Side-chain edits in a nanobody designed against Oryzihumus multiubiquitin

The surface of Oryzihumus multiubiquitin covered by this nanobody comprised a helix with acidic and nonpolar side chains, a neighbouring strand and the adjoining loop. All structures and effects described here are model predictions, and none has been checked by experiment.

Target: MSLETAGGHTRDHPVTVNGHTNTVAAEEISFEELLALAFTPVPASLGWVFTVTYRGGPAGQPEGSLAPGSTVKVRDWMAFHVTKSHSSAG

Starting nanobody: DVQLQESGGGSVQAGGSLTLSCTASGLTEPIKEMGWYRQAPGKERELIATIDFLGTTTYKDSVQGRFIITRDNTGDNTKSTVTLQMNRLKPEDTAVYYCNTLLLLSRRETWGQGTRVTVSS

Predicted complex (target, then binder):
Amino acid sequence: MSLETAGGHTRDHPVTVNGHTNTVAAEEISFEELLALAFTPVPASLGWVFTVTYRGGPAGQPEGSLAPGSTVKVRDWMAFHVTKSHSSAG
Amino acid sequence: DVQLQESGGGSVQAGGSLTLSCTASGLTEPIKEMGWYRQAPGKERELIATIDFLGTTTYKDSVQGRFIITRDNTGDNTKSTVTLQMNRLKPEDTAVYYCNTLLLLSRRETWGQGTRVTVSS
Repeated sequence: MSLETAGGHTRDHPVTVNGHTNTVAAEEISFEELLALAFTPVPASLGWVFTVTYRGGPAGQPEGSLAPGSTVKVRDWMAFHVTKSHSSAG
Repeated sequence: DVQLQESGGGSVQAGGSLTLSCTASGLTEPIKEMGWYRQAPGKERELIATIDFLGTTTYKDSVQGRFIITRDNTGDNTKSTVTLQMNRLKPEDTAVYYCNTLLLLSRRETWGQGTRVTVSS
């Protein structure tokens, strides 16, 4: 096997995003990638706040959240919940 | 399967402009990144410009300020179009230009067939 073979050790991971199954061929997934799976399009205007949480994570941390710009290791059948709200009050 | 349709190549005098277009269709997942590469005769294929799903762009130094990549993901999640506006073209920009996509979930890459750009002095 050549060192230039794409993928290497990546395998498919079934996960859910807001109850919908997605197959991820990567070992990690980012906050922003999860937004793009949940919303079409992702709202871009100021004032939107997004929350990403998960269940079915690793032992010791079966539930958690992601911050903007962060990633999480993908485990088979993690369930992601992605929500949005608008912070319009001054 | 993802299909790429490239257009916009051709011949132009130095100093002129061309706009390349690439439409990815058959999408069943979001695109992570689209880009343009080029290959001049006798040279290796080189990356020219990219745009990712967040709208972040990158450019090769030699085209920075002259080339503009933009993306249109409006409405139809089965298609995505990227364009490359090429301004102040130079003979050195003569090459076959290739569109490339990287898919968000599967991490699969797909390449276009290439479109020839010739810039005469």

Residues are numbered sequentially along each chain, not by an antibody scheme. Each round edited the nanobody and compared the result with the reference, the best design up to that point.

Round 1 combined F53L in CDR2 with L105N in CDR3, and the modelled interaction became much weaker. Phe53 had rested on target Glu32, Glu33 and Ala36, while Leu105 lay against target Asn22, Val24 and Leu37. The variant had no reliable pose. A polar amide probably suited the Val24 and Leu37 patch poorly, although the edits were not separated.

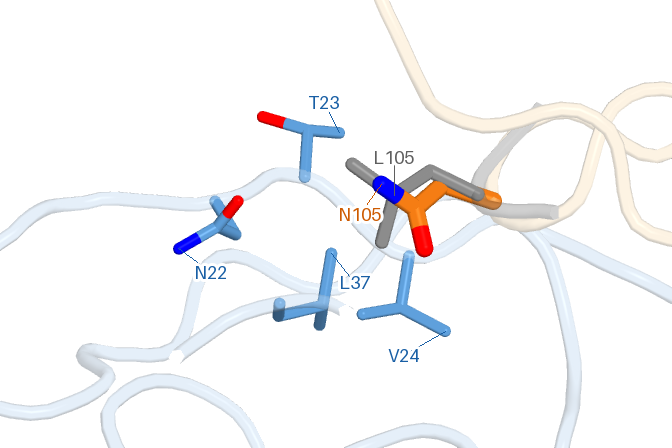
L105N laid onto the reference pose by target Asn22, Val24 and Leu37, with the old side chain gray, the new one orange and target residues blue. These views use one predicted model apiece and draw its polar contacts as dashes; only those that persist from model to model count as bonds in the text.

In round 2, L54G in CDR2 greatly weakened the modelled interaction. Leu54 had leaned on target Glu32, and with glycine no dependable placement emerged. Lost packing or a more flexible loop may have mattered in this setting.

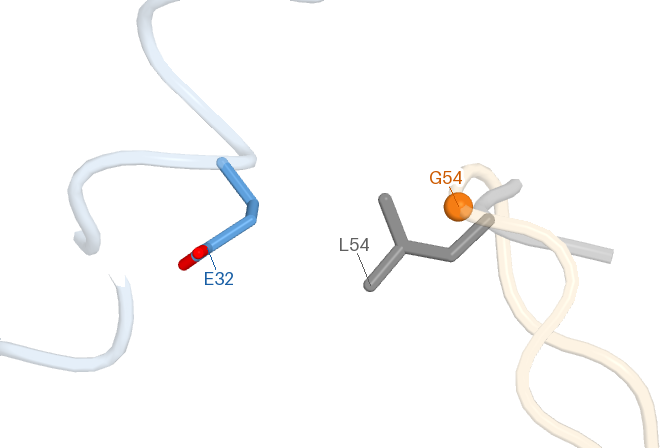
L54G beside target Glu32.

Round 3 paired L104Q and S106R in CDR3, giving a far weaker modelled interaction. Leu104 had covered target Glu33 and Leu37, whereas Ser106 only grazed target Ala25. Either the polar glutamine or the bulky arginine could explain why the pose became uncertain.

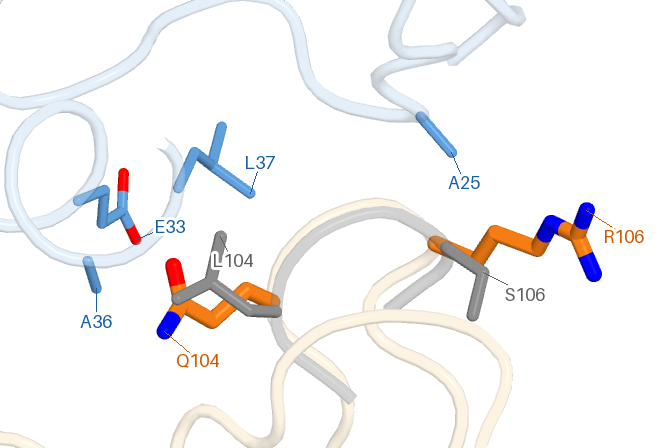
L104Q and S106R on the reference pose, near target Ala25, Glu33 and Leu37.

With E109N in CDR3, round 4 strengthened the modelled interaction, and this design became the reference. Neither residue made a steady target contact, so contacts did not explain the gain. Removing a negative charge near an acidic surface may have helped.

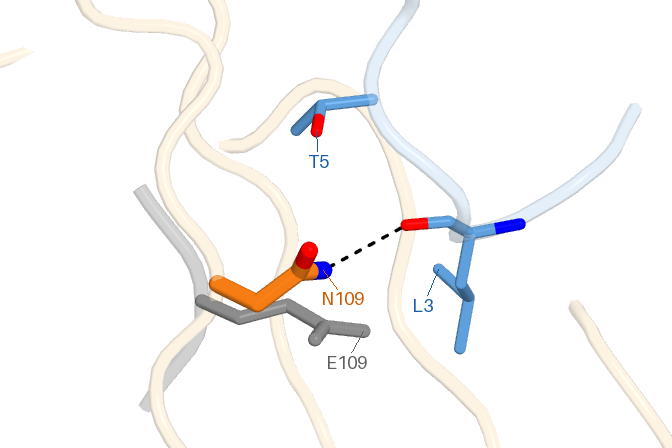
E109N with target Leu3 and Thr5.

Round 5 introduced L102I and R107E in CDR3, and the modelled interaction weakened sharply, leaving no clear pose. Leu102 had only brushed target Leu3, but Arg107 had lain on target Ala26 and formed a salt bridge with target Glu33. Charge reversal plausibly turned that attraction into repulsion.

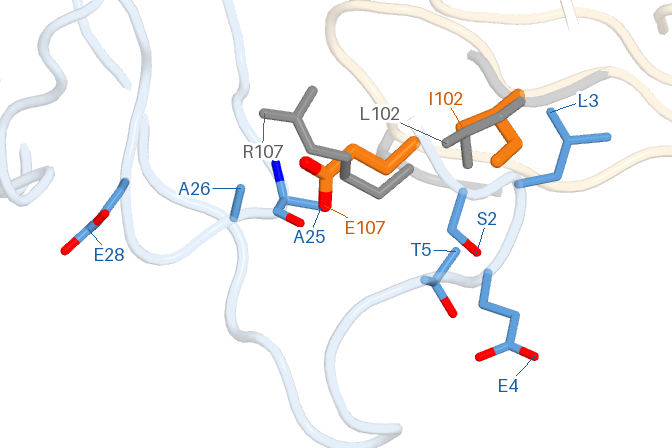
R107E and L102I on the reference pose, near target Leu3, Ala26 and Glu28.

K32F in CDR1 and T58S in CDR2, tried in round 6, made the modelled interaction much weaker. Lys32 had also formed a salt bridge with target Glu33, while Thr58 had no lasting contact. Phenylalanine cannot pair with a carboxylate, the likelier reason that no convincing pose remained.

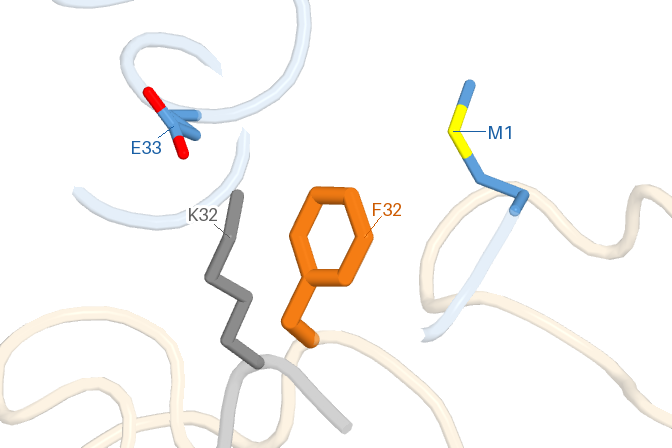
K32F with target Met1 and Glu33.

Round 7 brought L102Y and L105V to CDR3, and the modelled interaction was far weaker, with the placement unresolved. Leu105 had spanned target Asn22, Thr23, Val24 and Leu37. Valine may have been too short, or tyrosine too large for the position beside target Leu3.

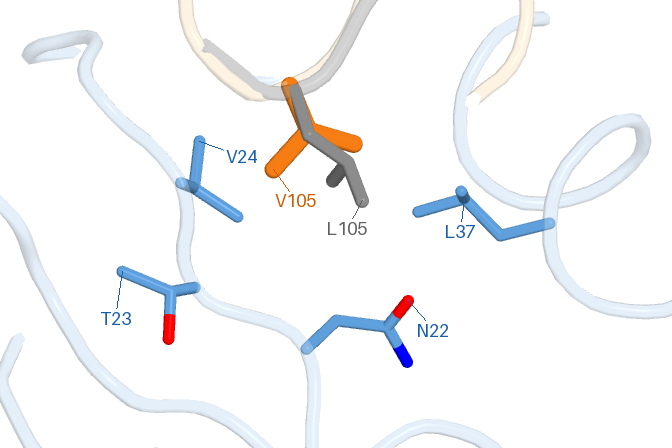
L105V on the reference pose, facing target Asn22, Thr23, Val24 and Leu37.

In round 8, F53V and L54G in CDR2 produced a stronger modelled interaction, and both joined E109N in the reference. Val53 kept contact with target Glu32 and Glu33 but not Ala36, and Gly54 scarcely reached Glu32. Nanobody Pro30 gained target Ala36, and framework Leu47 gained target Met1 and Ser2. A slimmer CDR2 may have let the nanobody settle differently. Since L54G alone had weakened the modelled interaction in round 2, its effect apparently depended on Val53, Asn109 or both.

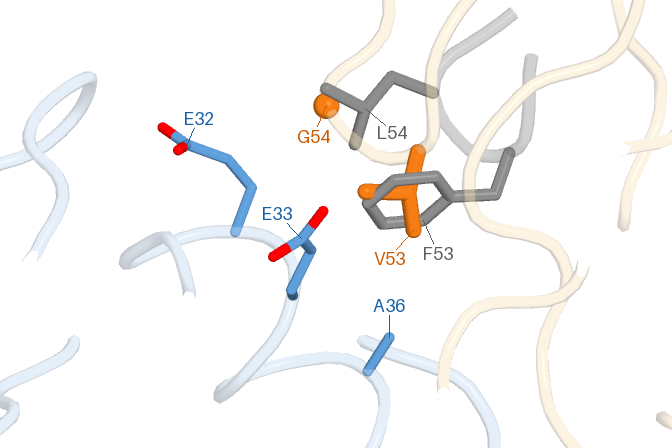
F53V and L54G beside target Glu32, Glu33 and Ala36.

Round 9 tested K32N in CDR1 with V53K in CDR2, and the modelled interaction weakened greatly. Lys32 had been paired with target Glu33, and Val53 had sat against target Glu32 and Glu33. No trustworthy pose resulted, suggesting that a nearby lysine could not replace the original salt bridge and compact packing.

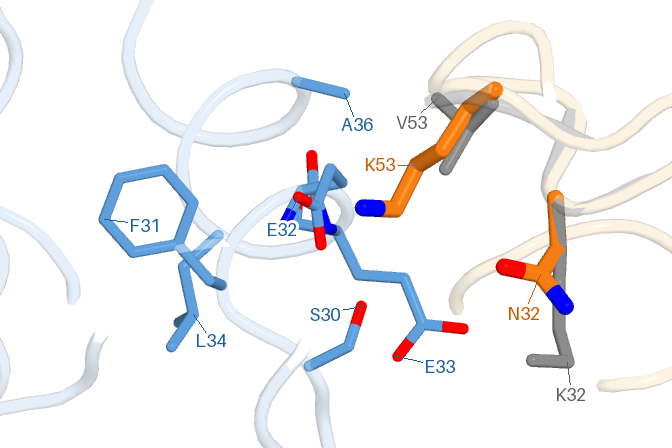
V53K and K32N on the reference pose, near target Glu32, Glu33 and Ala36.

The CDR3 edits L102T and L105T in round 10 gave a weaker modelled interaction. Thr102 lost the contact Leu102 now made with target Glu4. Thr105 kept target Val24 and Leu37 and the main-chain hydrogen bond to target Ala25, but lost Asn22. The pose shifted, separating nanobody Glu33 from target Leu3 and nanobody Leu47 from target Met1 and Ser2. The shorter side chains seemed to support this end of the interface less well.

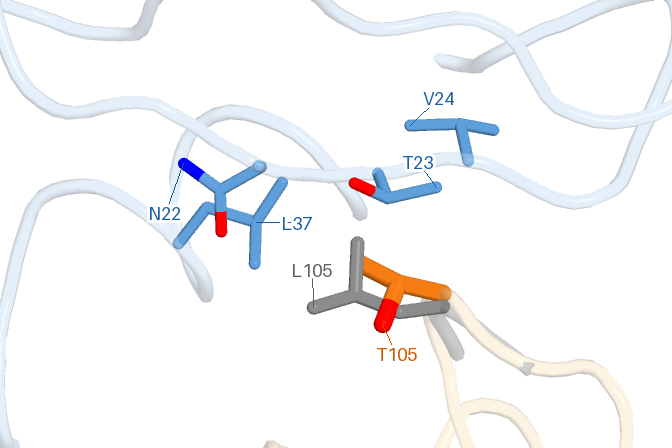
L105T facing target Asn22, Val24 and Leu37.

Round 11 applied S106Y and N109D to CDR3, leaving the modelled interaction much weaker and the pose undefined. Ser106 had only skimmed target Ala25, but in this reference Asn109 hydrogen-bonded to the backbone of target Glu4, Thr5 and Ala6. Aspartate lacks the amide donor and restores a negative charge, though the large tyrosine may also have interfered.

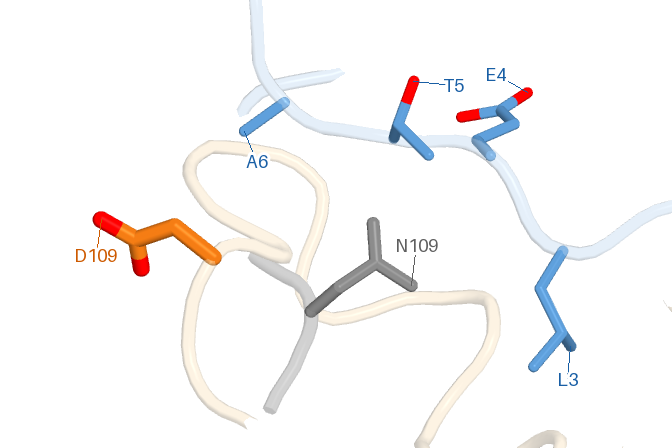
N109D on the reference pose, beside target Glu4, Thr5 and Ala6.

In round 12, R107Y in CDR3 made the modelled interaction far weaker. Tyrosine kept target Ala26 and reached target Ala6 and His9, but gave up arginine's salt bridge to target Glu33 and its hydrogen bond to the target Glu28 backbone. Nanobody Leu47 also left target Ser2. The new packing apparently could not make up for those polar bonds.

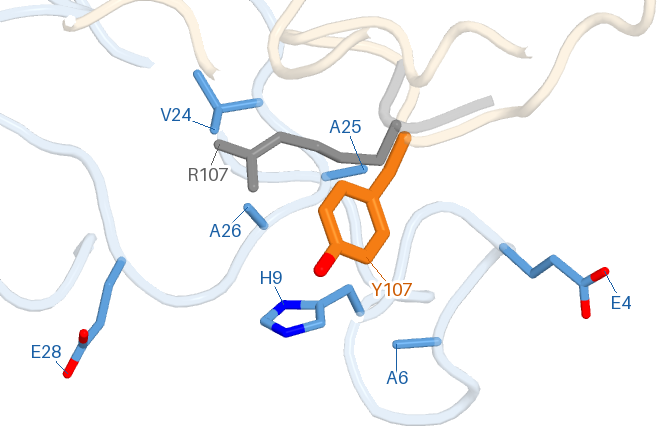
R107Y among target Ala6, His9, Ala26 and Glu28.

Round 13 combined K32N and G35E in CDR1, and the modelled interaction again weakened sharply, with no settled pose. Neutral asparagine could not maintain the salt bridge to target Glu33. Glutamate also added bulk and charge where Gly35 had just grazed target Leu3.

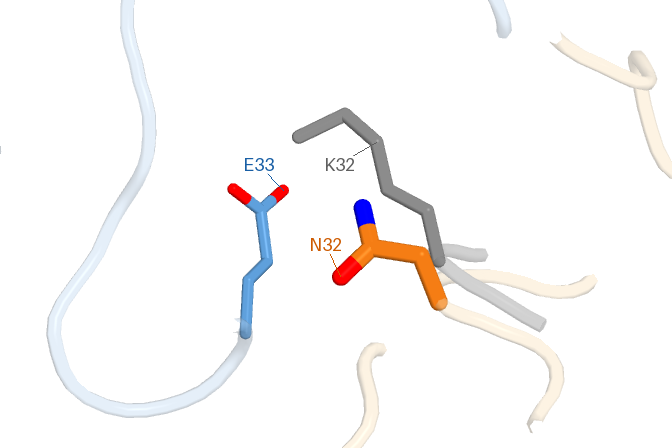
K32N on the reference pose, beside target Glu33.

N100E and R107M in CDR3 followed in round 14, with a much weaker modelled interaction and no reliable placement. Asn100 had rested on target Leu3, an unlikely partner for a carboxylate. Methionine offered length without the charge and hydrogen-bond donors that Arg107 had directed at target Glu33 and Glu28.

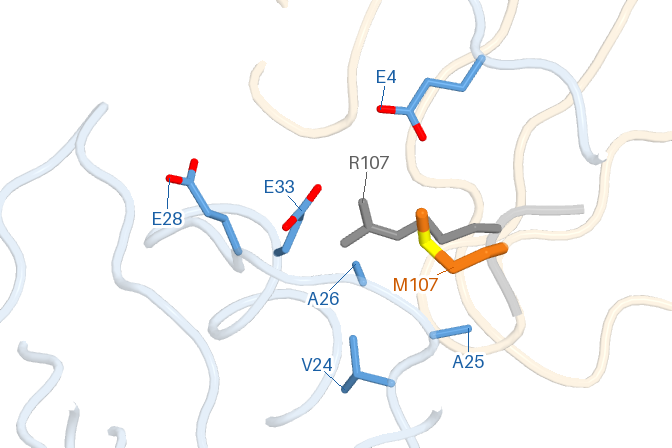
R107M on the reference pose, near target Ala26, Glu28 and Glu33.

Round 15 placed L102P and S106D in CDR3, which greatly weakened the modelled interaction and left the pose in doubt. Leu102 had lain against target Glu4, and Ser106 at the edge of target Ala25. Proline may have distorted the loop, while aspartate brought negative charge toward an acidic target.

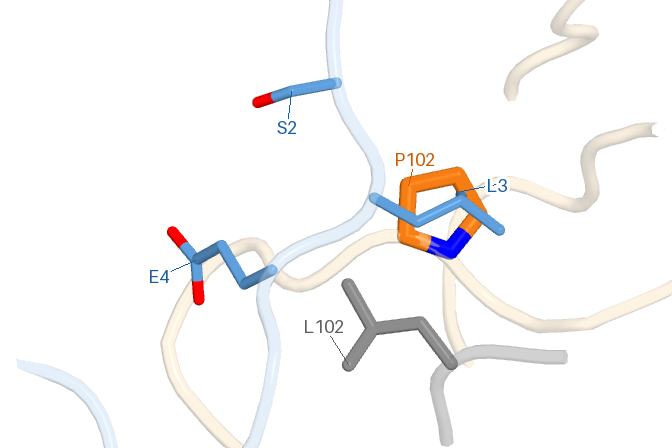
L102P on the reference pose, near target Ser2, Leu3 and Glu4.

After L105G in CDR3, round 16 showed a far weaker modelled interaction and no dependable pose. Glycine could in principle keep the main-chain bond to target Ala25, but had no side chain to cover target Asn22, Val24 and Leu37. This single edit pointed to the leucine side chain as an anchor.

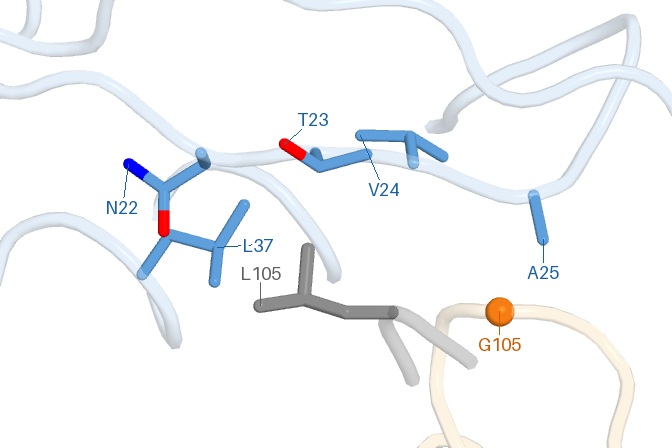
L105G on the reference pose, facing target Asn22, Val24, Ala25 and Leu37.

In round 17, L104G in CDR3 likewise made the modelled interaction much weaker. Leu104 had covered target Glu33 and Leu37, and without it the nanobody found no clear placement. As with glutamine earlier, losing nonpolar bulk against the helix was a plausible cause.

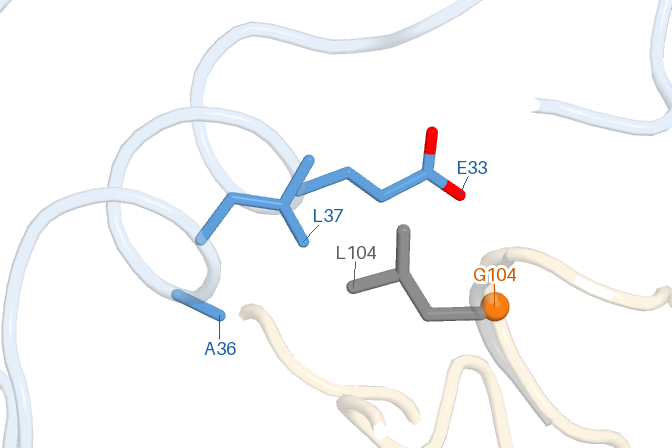
L104G on the reference pose, near target Glu33, Ala36 and Leu37.

Round 18 paired P30E with K32R in CDR1, and the modelled interaction weakened greatly, with no credible pose. Pro30 had rested on target Ala36 and Leu37, a nonpolar spot probably unsuited to glutamate. Arginine preserved the charge that Lys32 presented to target Glu33, so it might be tolerated alone.

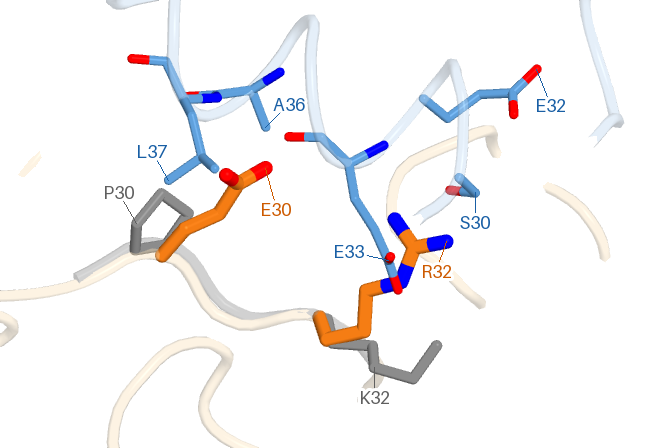
K32R and P30E on the reference pose, near target Glu33, Ala36 and Leu37.

The best design overall came from round 8 and carried F53V, L54G and E109N. Its modelled interaction was much stronger than that of the starting nanobody, and its interface was predicted with confidence.

Final nanobody: DVQLQESGGGSVQAGGSLTLSCTASGLTEPIKEMGWYRQAPGKERELIATIDVGGTTTYKDSVQGRFIITRDNTGDNTKSTVTLQMNRLKPEDTAVYYCNTLLLLSRRNTWGQGTRVTVSS

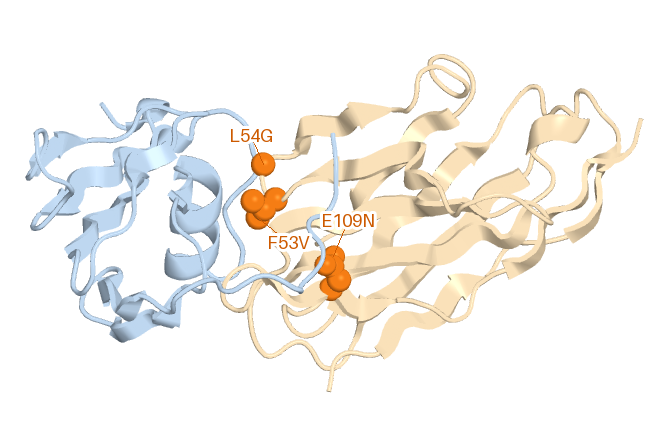
The final complex, with the target pale blue, the nanobody pale orange and side chains that differ from the start as orange spheres.

For this target, the predictions favored nanobody leucines at 104 and 105, covering target Leu37 and the adjacent helix and strand, with a main-chain bond from 105 to target Ala25. They also favored positive charge facing target Glu33, supplied by Arg107 and probably also needed from Lys32. Single edits supported Leu104, Leu105 and Arg107 directly, whereas the case for Lys32, Pro30 and Leu102 rested on paired edits. Neutral Asn109 was preferred to glutamate beside the target's N-terminal loop, and the small Val53 and Gly54 were favored together, though Gly54 was not in the starting design's context. The predictions argued against shortening the anchoring leucines or making them polar, removing the positive charges, and adding acidic side chains at the interface.